# Side-chain preferences of a minibinder modelled on a clostridial diaminopimelate epimerase

## The starting design

The starting design is a 67-residue minibinder that lays an N-terminal loop and two helices against its target, diaminopimelate epimerase from Clostridia. All structures and outcomes described here are computed predictions, and none has been tested experimentally.

Target sequence: MNSTICRTKTVNLGKPILIPCLIPVKHKSTPNCINVPFIVNSKCYKVTAISFGSPHGAVFVDDVDSVDVQKAGPALGTHSLFPKGANIVFIQVLTREAIKARLWHLEKGESDFTAEAVCVSGVTAIMLHKILTDKAKVYMGENVFQVEPDRRTNEVYLTGPADLLEVQYV

Starting binder sequence: QNFFDDEKTKGMSGEDRELYYDVYSFRDAIREAVKNPEDYSKEEVEILIRGYEEAAKEFKRRGYKIQ

This is the structural model for those sequences.
Amino acid sequence: MNSTICRTKTVNLGKPILIPCLIPVKHKSTPNCINVPFIVNSKCYKVTAISFGSPHGAVFVDDVDSVDVQKAGPALGTHSLFPKGANIVFIQVLTREAIKARLWHLEKGESDFTAEAVCVSGVTAIMLHKILTDKAKVYMGENVFQVEPDRRTNEVYLTGPADLLEVQYV
Amino acid sequence: QNFFDDEKTKGMSGEDRELYYDVYSFRDAIREAVKNPEDYSKEEVEILIRGYEEAAKEFKRRGYKIQ
């Protein structure tokens, strides 16, 4: 085992955008788009919309391995309520400290991860009190990350394998 | 602004806060379906109504009122 396998890095991904018209997502009834029903393929998904570099929709499910991501992902990500499209994360709460998520990327389809999608997953879980602290352990693809929003600044910190985060932030 | 601050749900538990958003988000979706009936199938409207009824029943059982 060499030290590079254990090496981690923390990056600041900045502030999420939750204001519906800035994401954009079509939503007016509450200040933020939280648990808004999207009906696709005769199923109802409660979508929370957040922009981190690009629009994302977050959906909590009982078991991410039961989700037909190839069908539900594009249907939700190209839904008319997202006028410019969105990436979709399907999130399973594992414990009060950890979640598992699967990503459907608007341009790439199902993907292992993006730094932004990991942060959306963790932030949404903390915001909806699925994770009761300000640190969320996030399993996505074959990787484990930590997402830590700062309540004072709204900035979100991502910790994970240095090799993976250096590639995305080089 | 701050994604942890929401005046409407201040003081609610995480579960109660989620029910609040469910109630109002489903109600809004039903209102949109009434305004745009050609955009929704009958089955879709029934799904929205059941989602609202489930969330509203539990929200009221926990002592909240729906305005």

In the binder's loop, Phe3 sits among target Pro16, Leu18, Val123, Pro149 and Asn154, while Phe4 rests on target Ile126, Pro149 and Arg151. Along the first helix, binder Glu18 and Asp22 hydrogen-bond to target Asn35 and pair with target Lys130 and Lys46, respectively. Binder Tyr21, Ser25, Phe26 and Ala29 follow the target segment from Ile34 to Pro37. The second helix gathers binder Glu44, Ile47 and Leu48 around target Ile39.

Each trial mutates the template, meaning the best design so far, and is compared with it.

## The N-terminal loop and the first helix

Trial 1, N2S/E18D, is computed to be neutral, and the template is kept. Binder Ser2 still hydrogen-bonds to target Asn154 but gives up the bond to the backbone of target Arg151. Binder Asp18, though shorter than glutamate, retains target Asn35 and Lys130 as partners, which may be why the exchange is tolerated.

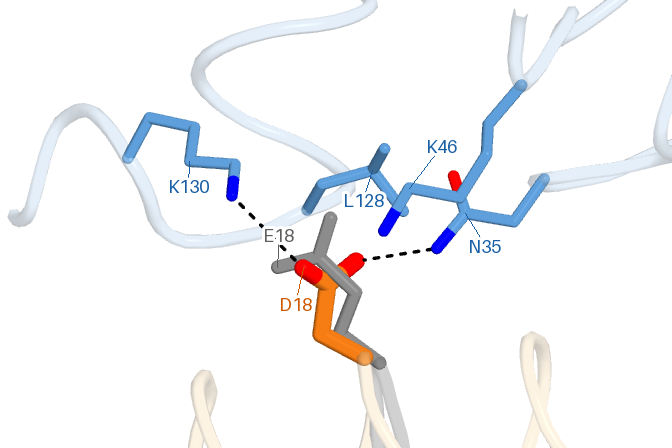
E18D, with the old side chain in gray, the new one in orange, and target Asn35, Lys46, Leu128 and Lys130 in blue. Here and below, any dashes link polar atoms that lie close in one sampled model; some don't hold up in repeat predictions, and the text doesn't count them.

In trial 2, N2S/F4L/K8R, the modelled interface improves, and all three mutations enter the template. Binder Leu4 keeps the partners of the phenylalanine and adds target Met127, so an aliphatic side chain appears to suit this largely hydrophobic patch. Binder Ser2 now leans on target Arg151, with which binder Asp5 gains a salt bridge. Binder Phe3 extends to target Val156, and binder Arg8 grazes target Thr30 and Pro31, where lysine had no lasting contact. The gain cannot be assigned to any single mutation.

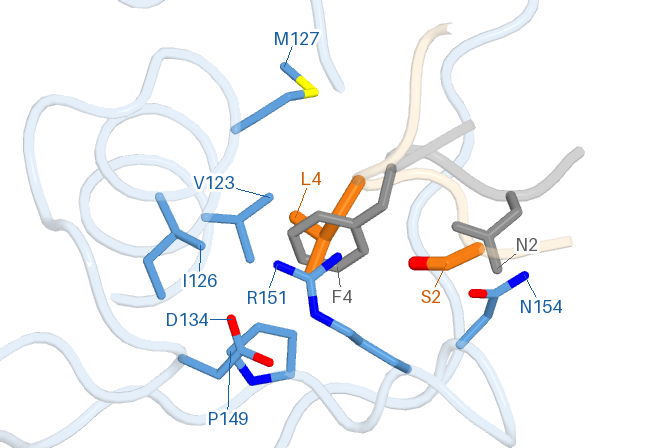
F4L and N2S beside target Ile126, Met127, Pro149, Arg151 and Asn154.

Trial 3, R17K/F26R/A29G, is computed to be strongly unfavorable. Binder Phe26 covers target Pro37, Cys44 and Lys46, whereas arginine keeps only the proline, and binder Gly29 lacks the methyl group that also met that proline. Binder Lys17 trades packing against target Leu128 and His129 for a hydrogen bond to the backbone of target Met127. Loss of nonpolar cover is a plausible cause.

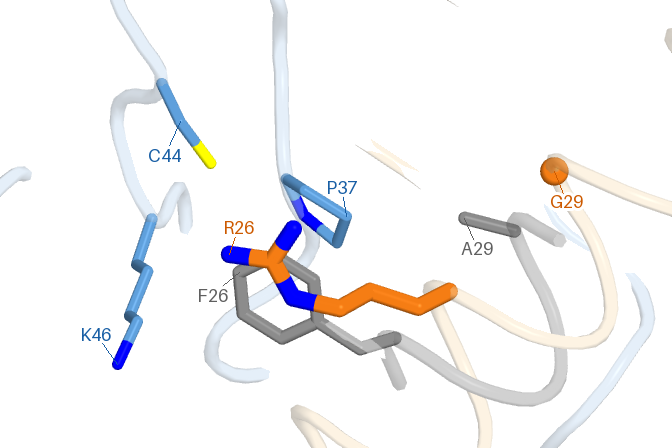
F26R and A29G with target Pro37, Cys44 and Lys46.

With D28G/I49K in trial 4, the modelled interface improves, and both mutations are carried forward. Binder Asp28 had hydrogen-bonded to target Ser29, which glycine merely brushes, and binder position 49 makes no stable contact before or after. Binder Arg8 settles onto target Pro31, but the contacts do not clearly account for the gain.

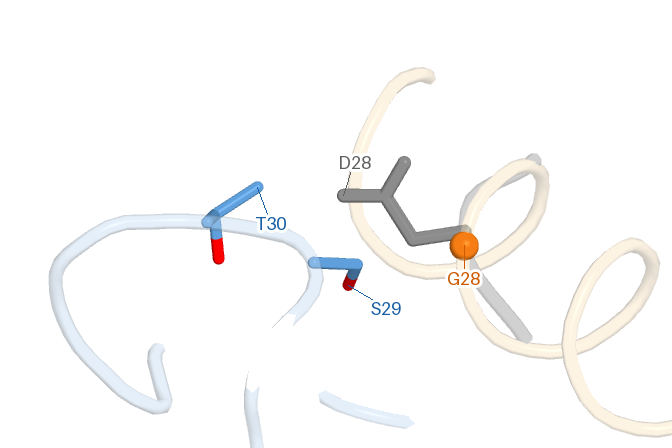
D28G next to target Ser29 and Thr30.

Trial 5 introduces R17G/Y21M/Y24R, and the modelled interface deteriorates sharply. Glycine removes the packing of binder Arg17 against target Leu128 and His129, and methionine only skims target Ile34 and Leu128, which the ring of binder Tyr21 had spanned. Binder Arg24 comes closer to target Thr30, apparently too little to offset the loosening around target Leu128.

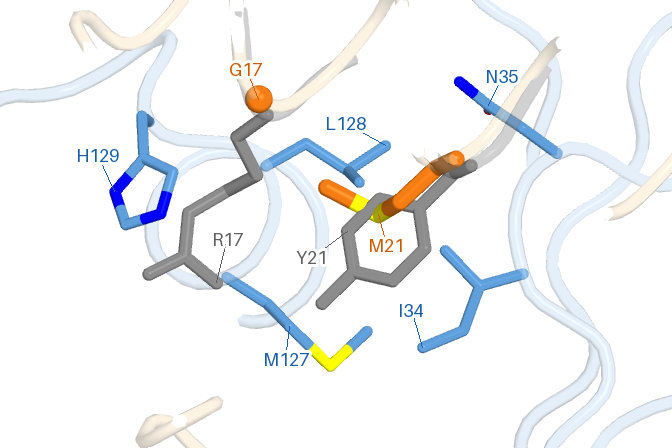
Y21M and R17G with target Ile34, Leu128 and His129.

Trial 6, F3Y/E18Q/S25V, is computed to be highly unfavorable. Binder Tyr3 loses target Pro149 and Val156, perhaps because its hydroxyl is awkward in a nonpolar pocket. Binder Gln18 cannot form the template's salt bridges to target Lys46 and Lys130. Binder Val25 adds packing against target Pro37 but lacks the hydroxyl that bonded to the backbone of target Ile34. Any of these changes could contribute.

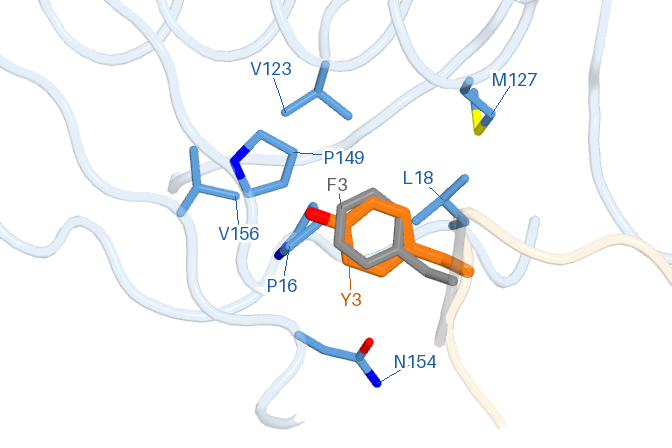
F3Y among target Pro16, Leu18, Val123, Pro149, Asn154 and Val156.

## The faces of the two helices

In trial 7, G14Q/Y21W/S25Y, the modelled interface deteriorates severely. The binder can no longer be placed reliably, so no new contacts can be read. In the template, binder Tyr21 and Ser25 both lie against target Ile34, and enlarging them may hold the helix off the surface.

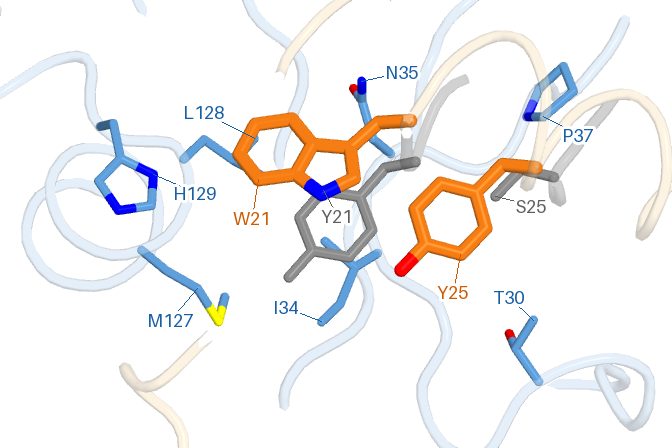
S25Y and Y21W, drawn with target Thr30, Ile34, Asn35, Pro37 and Leu128.

Trial 8, K10A/G28A/E44L, is computed to be strongly unfavorable. Binder position 10 remains free of stable contacts, binder Ala28 grazes target Ser29 as glycine does, and binder Leu44 rests on target Ile39 as glutamate does. Binder Ile47 loses target Cys44, but so small a change leaves the size of the penalty unexplained.

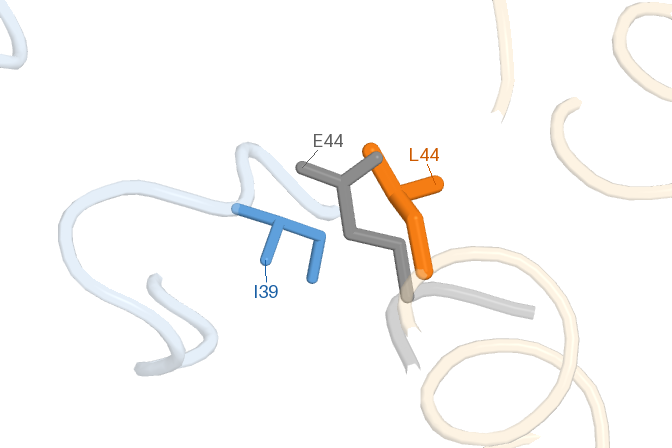
E44L beside target Ile39.

After G14A/Y20F in trial 9, the modelled interface is about as good as before, and neither mutation is retained. The methyl group of binder Ala14 turns a glancing approach to target His129 into packing, while binder position 20 stays out of the interface. An added contact is not necessarily an advantage.

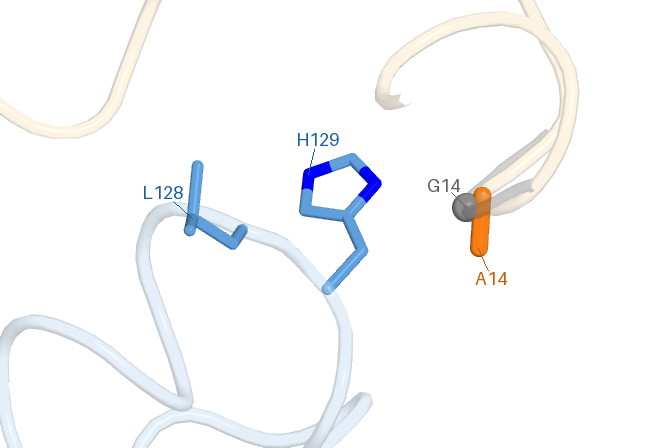
G14A with target Leu128 and His129.

Trial 10, S25F/E43N, is computed to be very unfavorable, and the binder's position again becomes uncertain. The mutations replace binder Ser25, bonded to the backbone of target Ile34, and binder Glu43, bonded to target Ser42. An aromatic ring at binder position 25 is the feature shared with trial 7, which suggests there is little room where the helix approaches the target's main chain.

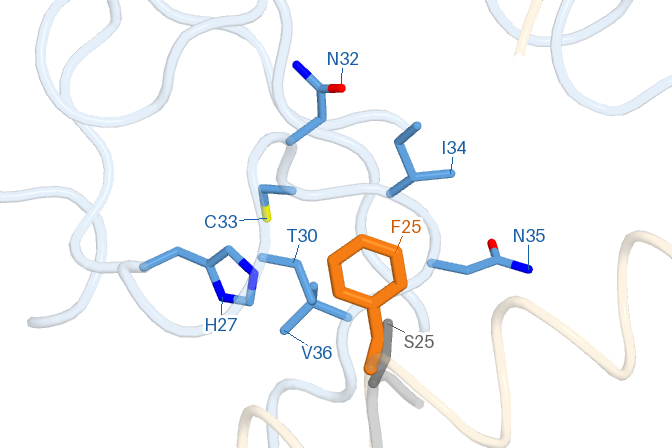
S25F near target Thr30, Asn32, Cys33, Ile34, Asn35 and Val36.

With R17K/Y21Q/I47Y in trial 11, the modelled interface deteriorates greatly. Binder Ile47 fits against target Ile39, Ser42 and Cys44, of which the larger tyrosine retains only the first. Binder Lys17 and Gln21 both lose target Leu128, although the glutamine bonds to the backbone of target Ile34. New polar contacts, including a salt bridge from binder Asp39 to target Lys26, seem not to repay the lost packing.

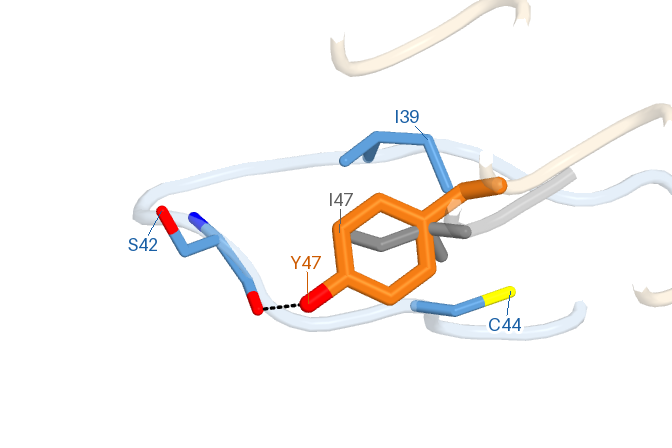
I47Y with target Ile39, Ser42 and Cys44.

Trial 12, R17K/Y21R/D22E, is computed to be strongly unfavorable. Binder Lys17 and Arg21 have no lasting contacts, abandoning target Ile34, Leu128 and His129. Binder Glu22 keeps the salt bridge to target Lys46 but loses the aspartate's packing there and its hydrogen bond to target Asn35. Preserving a charge does not guarantee that the geometry survives.

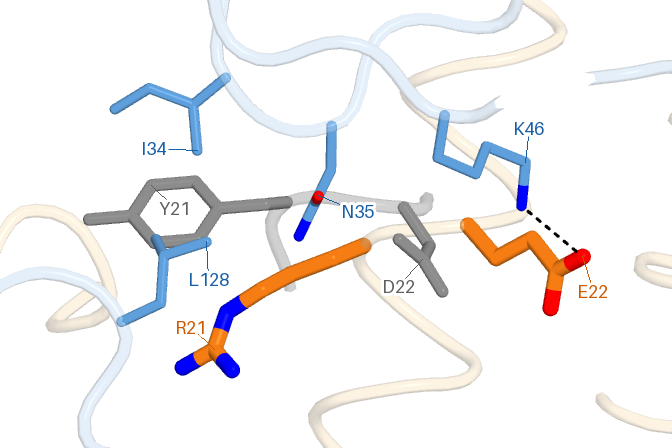
D22E and Y21R with target Ile34, Asn35, Lys46 and Leu128.

## The loop pocket and the start of the first helix

In trial 13, L4A/D5H, the modelled interface deteriorates. Binder Ala4 still touches target Arg151 but appears too short for target Ile126, Met127 and Pro149. Binder His5 forfeits the salt bridge to target Arg151, and binder Ser2 and Phe3 also shed contacts, as though the whole loop sits less firmly.

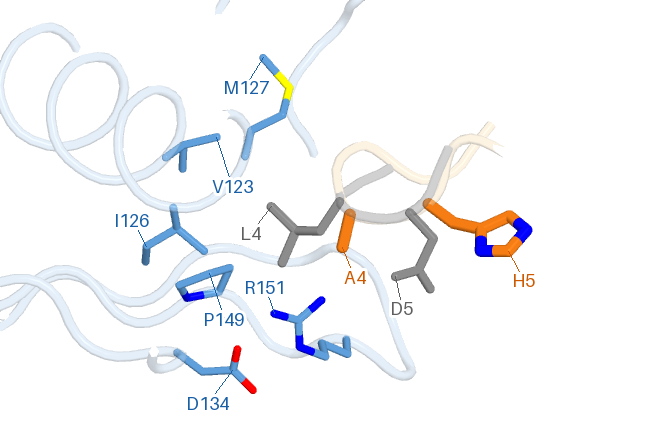
L4A and D5H beside target Ile126, Met127, Pro149 and Arg151.

Trial 14, F3I/Y24R, is computed to be unfavorable. Binder Ile3 keeps target Pro16, Leu18 and Asn154 but misses target Val123, Pro149 and Val156. Binder position 24 is only at the edge of the interface with either side chain, so an underfilled pocket is the likelier cause, though it is not isolated.

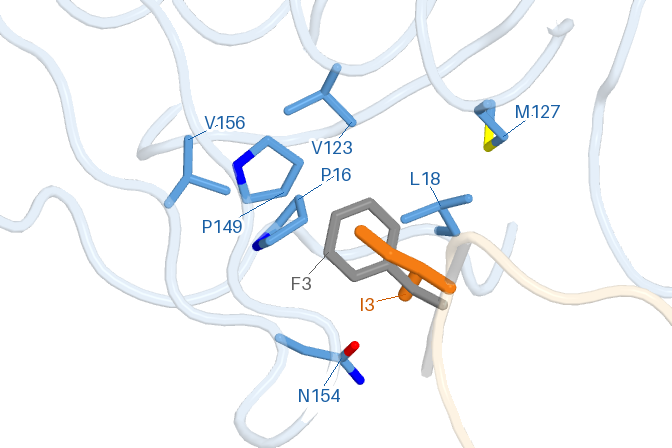
F3I among target Pro16, Leu18, Val123, Pro149, Asn154 and Val156.

Trial 15 brings R8Y/G14K, and the modelled interface deteriorates steeply. Binder Tyr8 only brushes target Pro31, on which arginine had rested. Binder Lys14 approaches target His129 and Lys130, where another positive charge may be unwelcome. Further along the helix, binder Glu18 and Phe26 lose target Lys46, and binder Asp22 loses its bond to target Asn35.

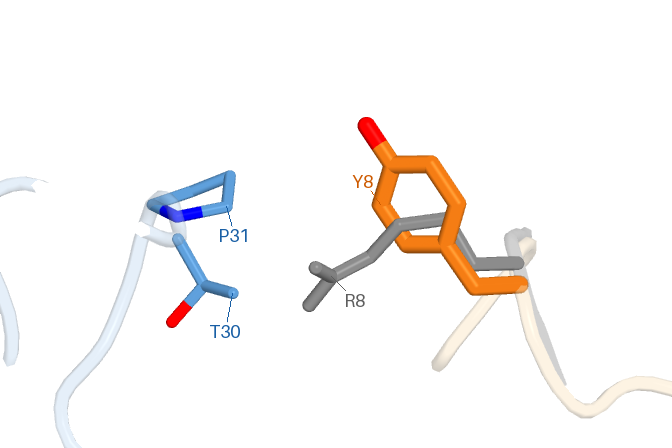
R8Y next to target Thr30 and Pro31.

Trial 16, T9V/G14A, is computed to make little difference, and the template stands. Binder position 9 has no stable partner as threonine or valine, and binder Ala14 again meets target His129. The hydrogen bond from binder Ser25 shifts from the backbone of target Ile34 to that of target Asn35. As in trial 9, alanine is accommodated without evident benefit.

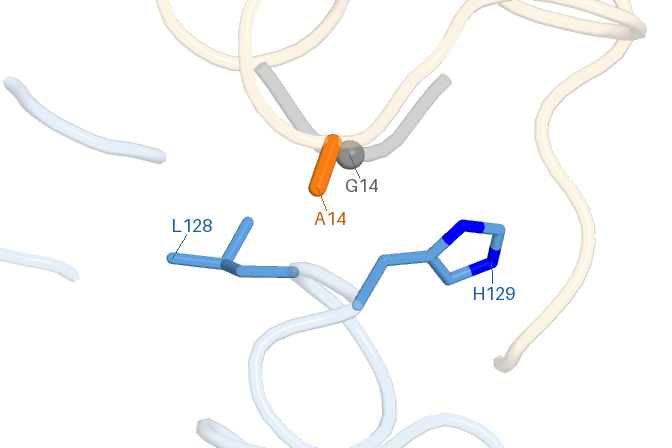
G14A alongside target Leu128 and His129.

Under D5N/E18R in trial 17, the modelled interface holds roughly level, and the mutations are not adopted. Binder Asn5 replaces the salt bridge to target Arg151 with a hydrogen bond. Binder Arg18 loses the glutamate's links to target Asn35, Lys46 and Lys130 and brings a like charge near the last. However, it bonds to the backbone of target Leu128 and His129 and lies along target Leu128 and Lys130, which may compensate.

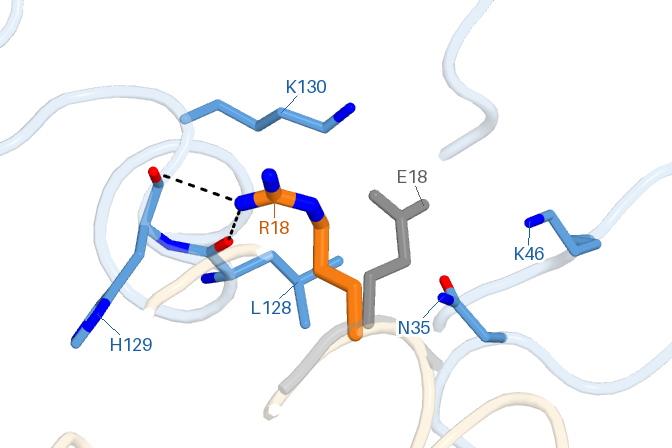
E18R with target Asn35, Lys46, Leu128, His129 and Lys130.

Trial 18, L4F/R8K, is computed to be unfavorable. It restores two starting residues while keeping binder Ser2. Binder Phe4 adds target Val123 to the leucine's partners, but binder Phe3 loses target Pro149 and Val156, hinting that adjacent rings compete for space. Binder Lys8 lets go of target Pro31. The result supports the binder's Leu4 and Arg8 as a pair, without separating their effects.

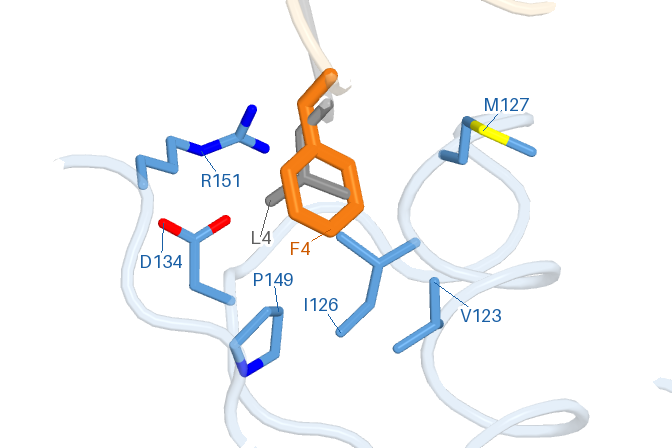
L4F beside target Val123, Ile126, Met127, Pro149 and Arg151.

In trial 19, F3W/E44V, the modelled interface deteriorates. Binder Trp3 occupies the pocket and reaches target Met127, but binder Leu4 loses target Ile126 and Met127, and binder Ser2 leaves target Arg151. The larger ring seems to fit at its neighbours' expense. Binder Val44 still meets target Ile39, yet it may share the cost, since trial 8 also removes this glutamate.

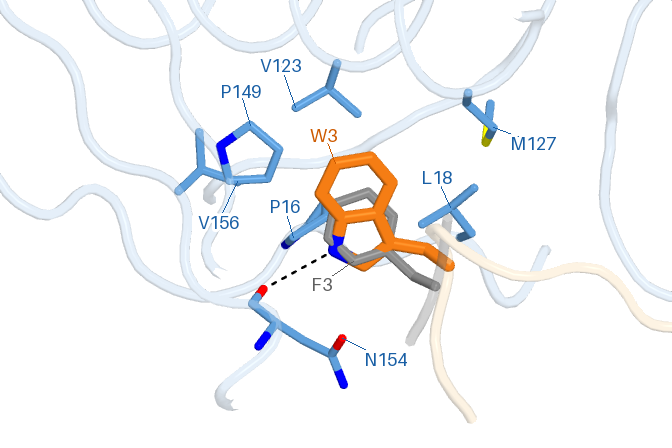
F3W among target Pro16, Leu18, Val123, Met127, Pro149 and Val156.

## The interface as a whole

The best design is the template from trial 4, which carries N2S/F4L/K8R/D28G/I49K. It is computed to be far more favorable than the starting design, and its interface is predicted with confidence.

Final binder sequence: QSFLDDERTKGMSGEDRELYYDVYSFRGAIREAVKNPEDYSKEEVEILKRGYEEAAKEFKRRGYKIQ

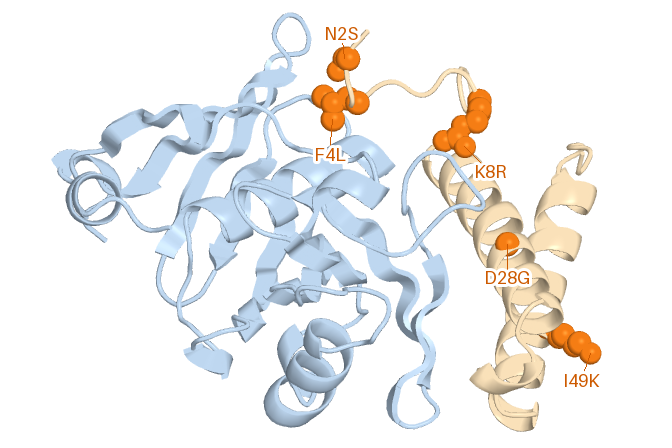
The whole final complex, with the target in pale blue, the binder in pale orange and the side chains that differ from the start as orange spheres.

Because every trial combines mutations, preferences at single positions remain inferences. In the binder's loop, the predictions favor Phe3 for the pocket lined by target Pro16, Leu18, Val123, Pro149 and Val156, with a medium-sized aliphatic Leu4 on target Ile126 and Met127, and Arg8 reaching target Pro31. Designs with smaller or larger side chains at binder positions 3 and 4 fare worse.

On the binder's first helix, they favor Arg17 and Tyr21 around target Leu128, a short acidic Asp22 between target Asn35 and Lys46, a small hydrogen-bonding Ser25 against the target backbone, and nonpolar Phe26 and Ala29 over target Pro37. On the second helix, the favored design keeps binder Glu44, Ile47 and Leu48 around target Ile39. Binder Gly28 and Lys49 are favored together, for no clear structural reason. There is some latitude at binder positions 2, 5, 9, 18 and 20, and for alanine at 14.

The predictions argue against bulky side chains at binder position 25, against uncovering target Leu128 or Pro37, and against enlarging one residue where it displaces its neighbours. Above all, they favor side chains sized to share the target's hydrophobic patches.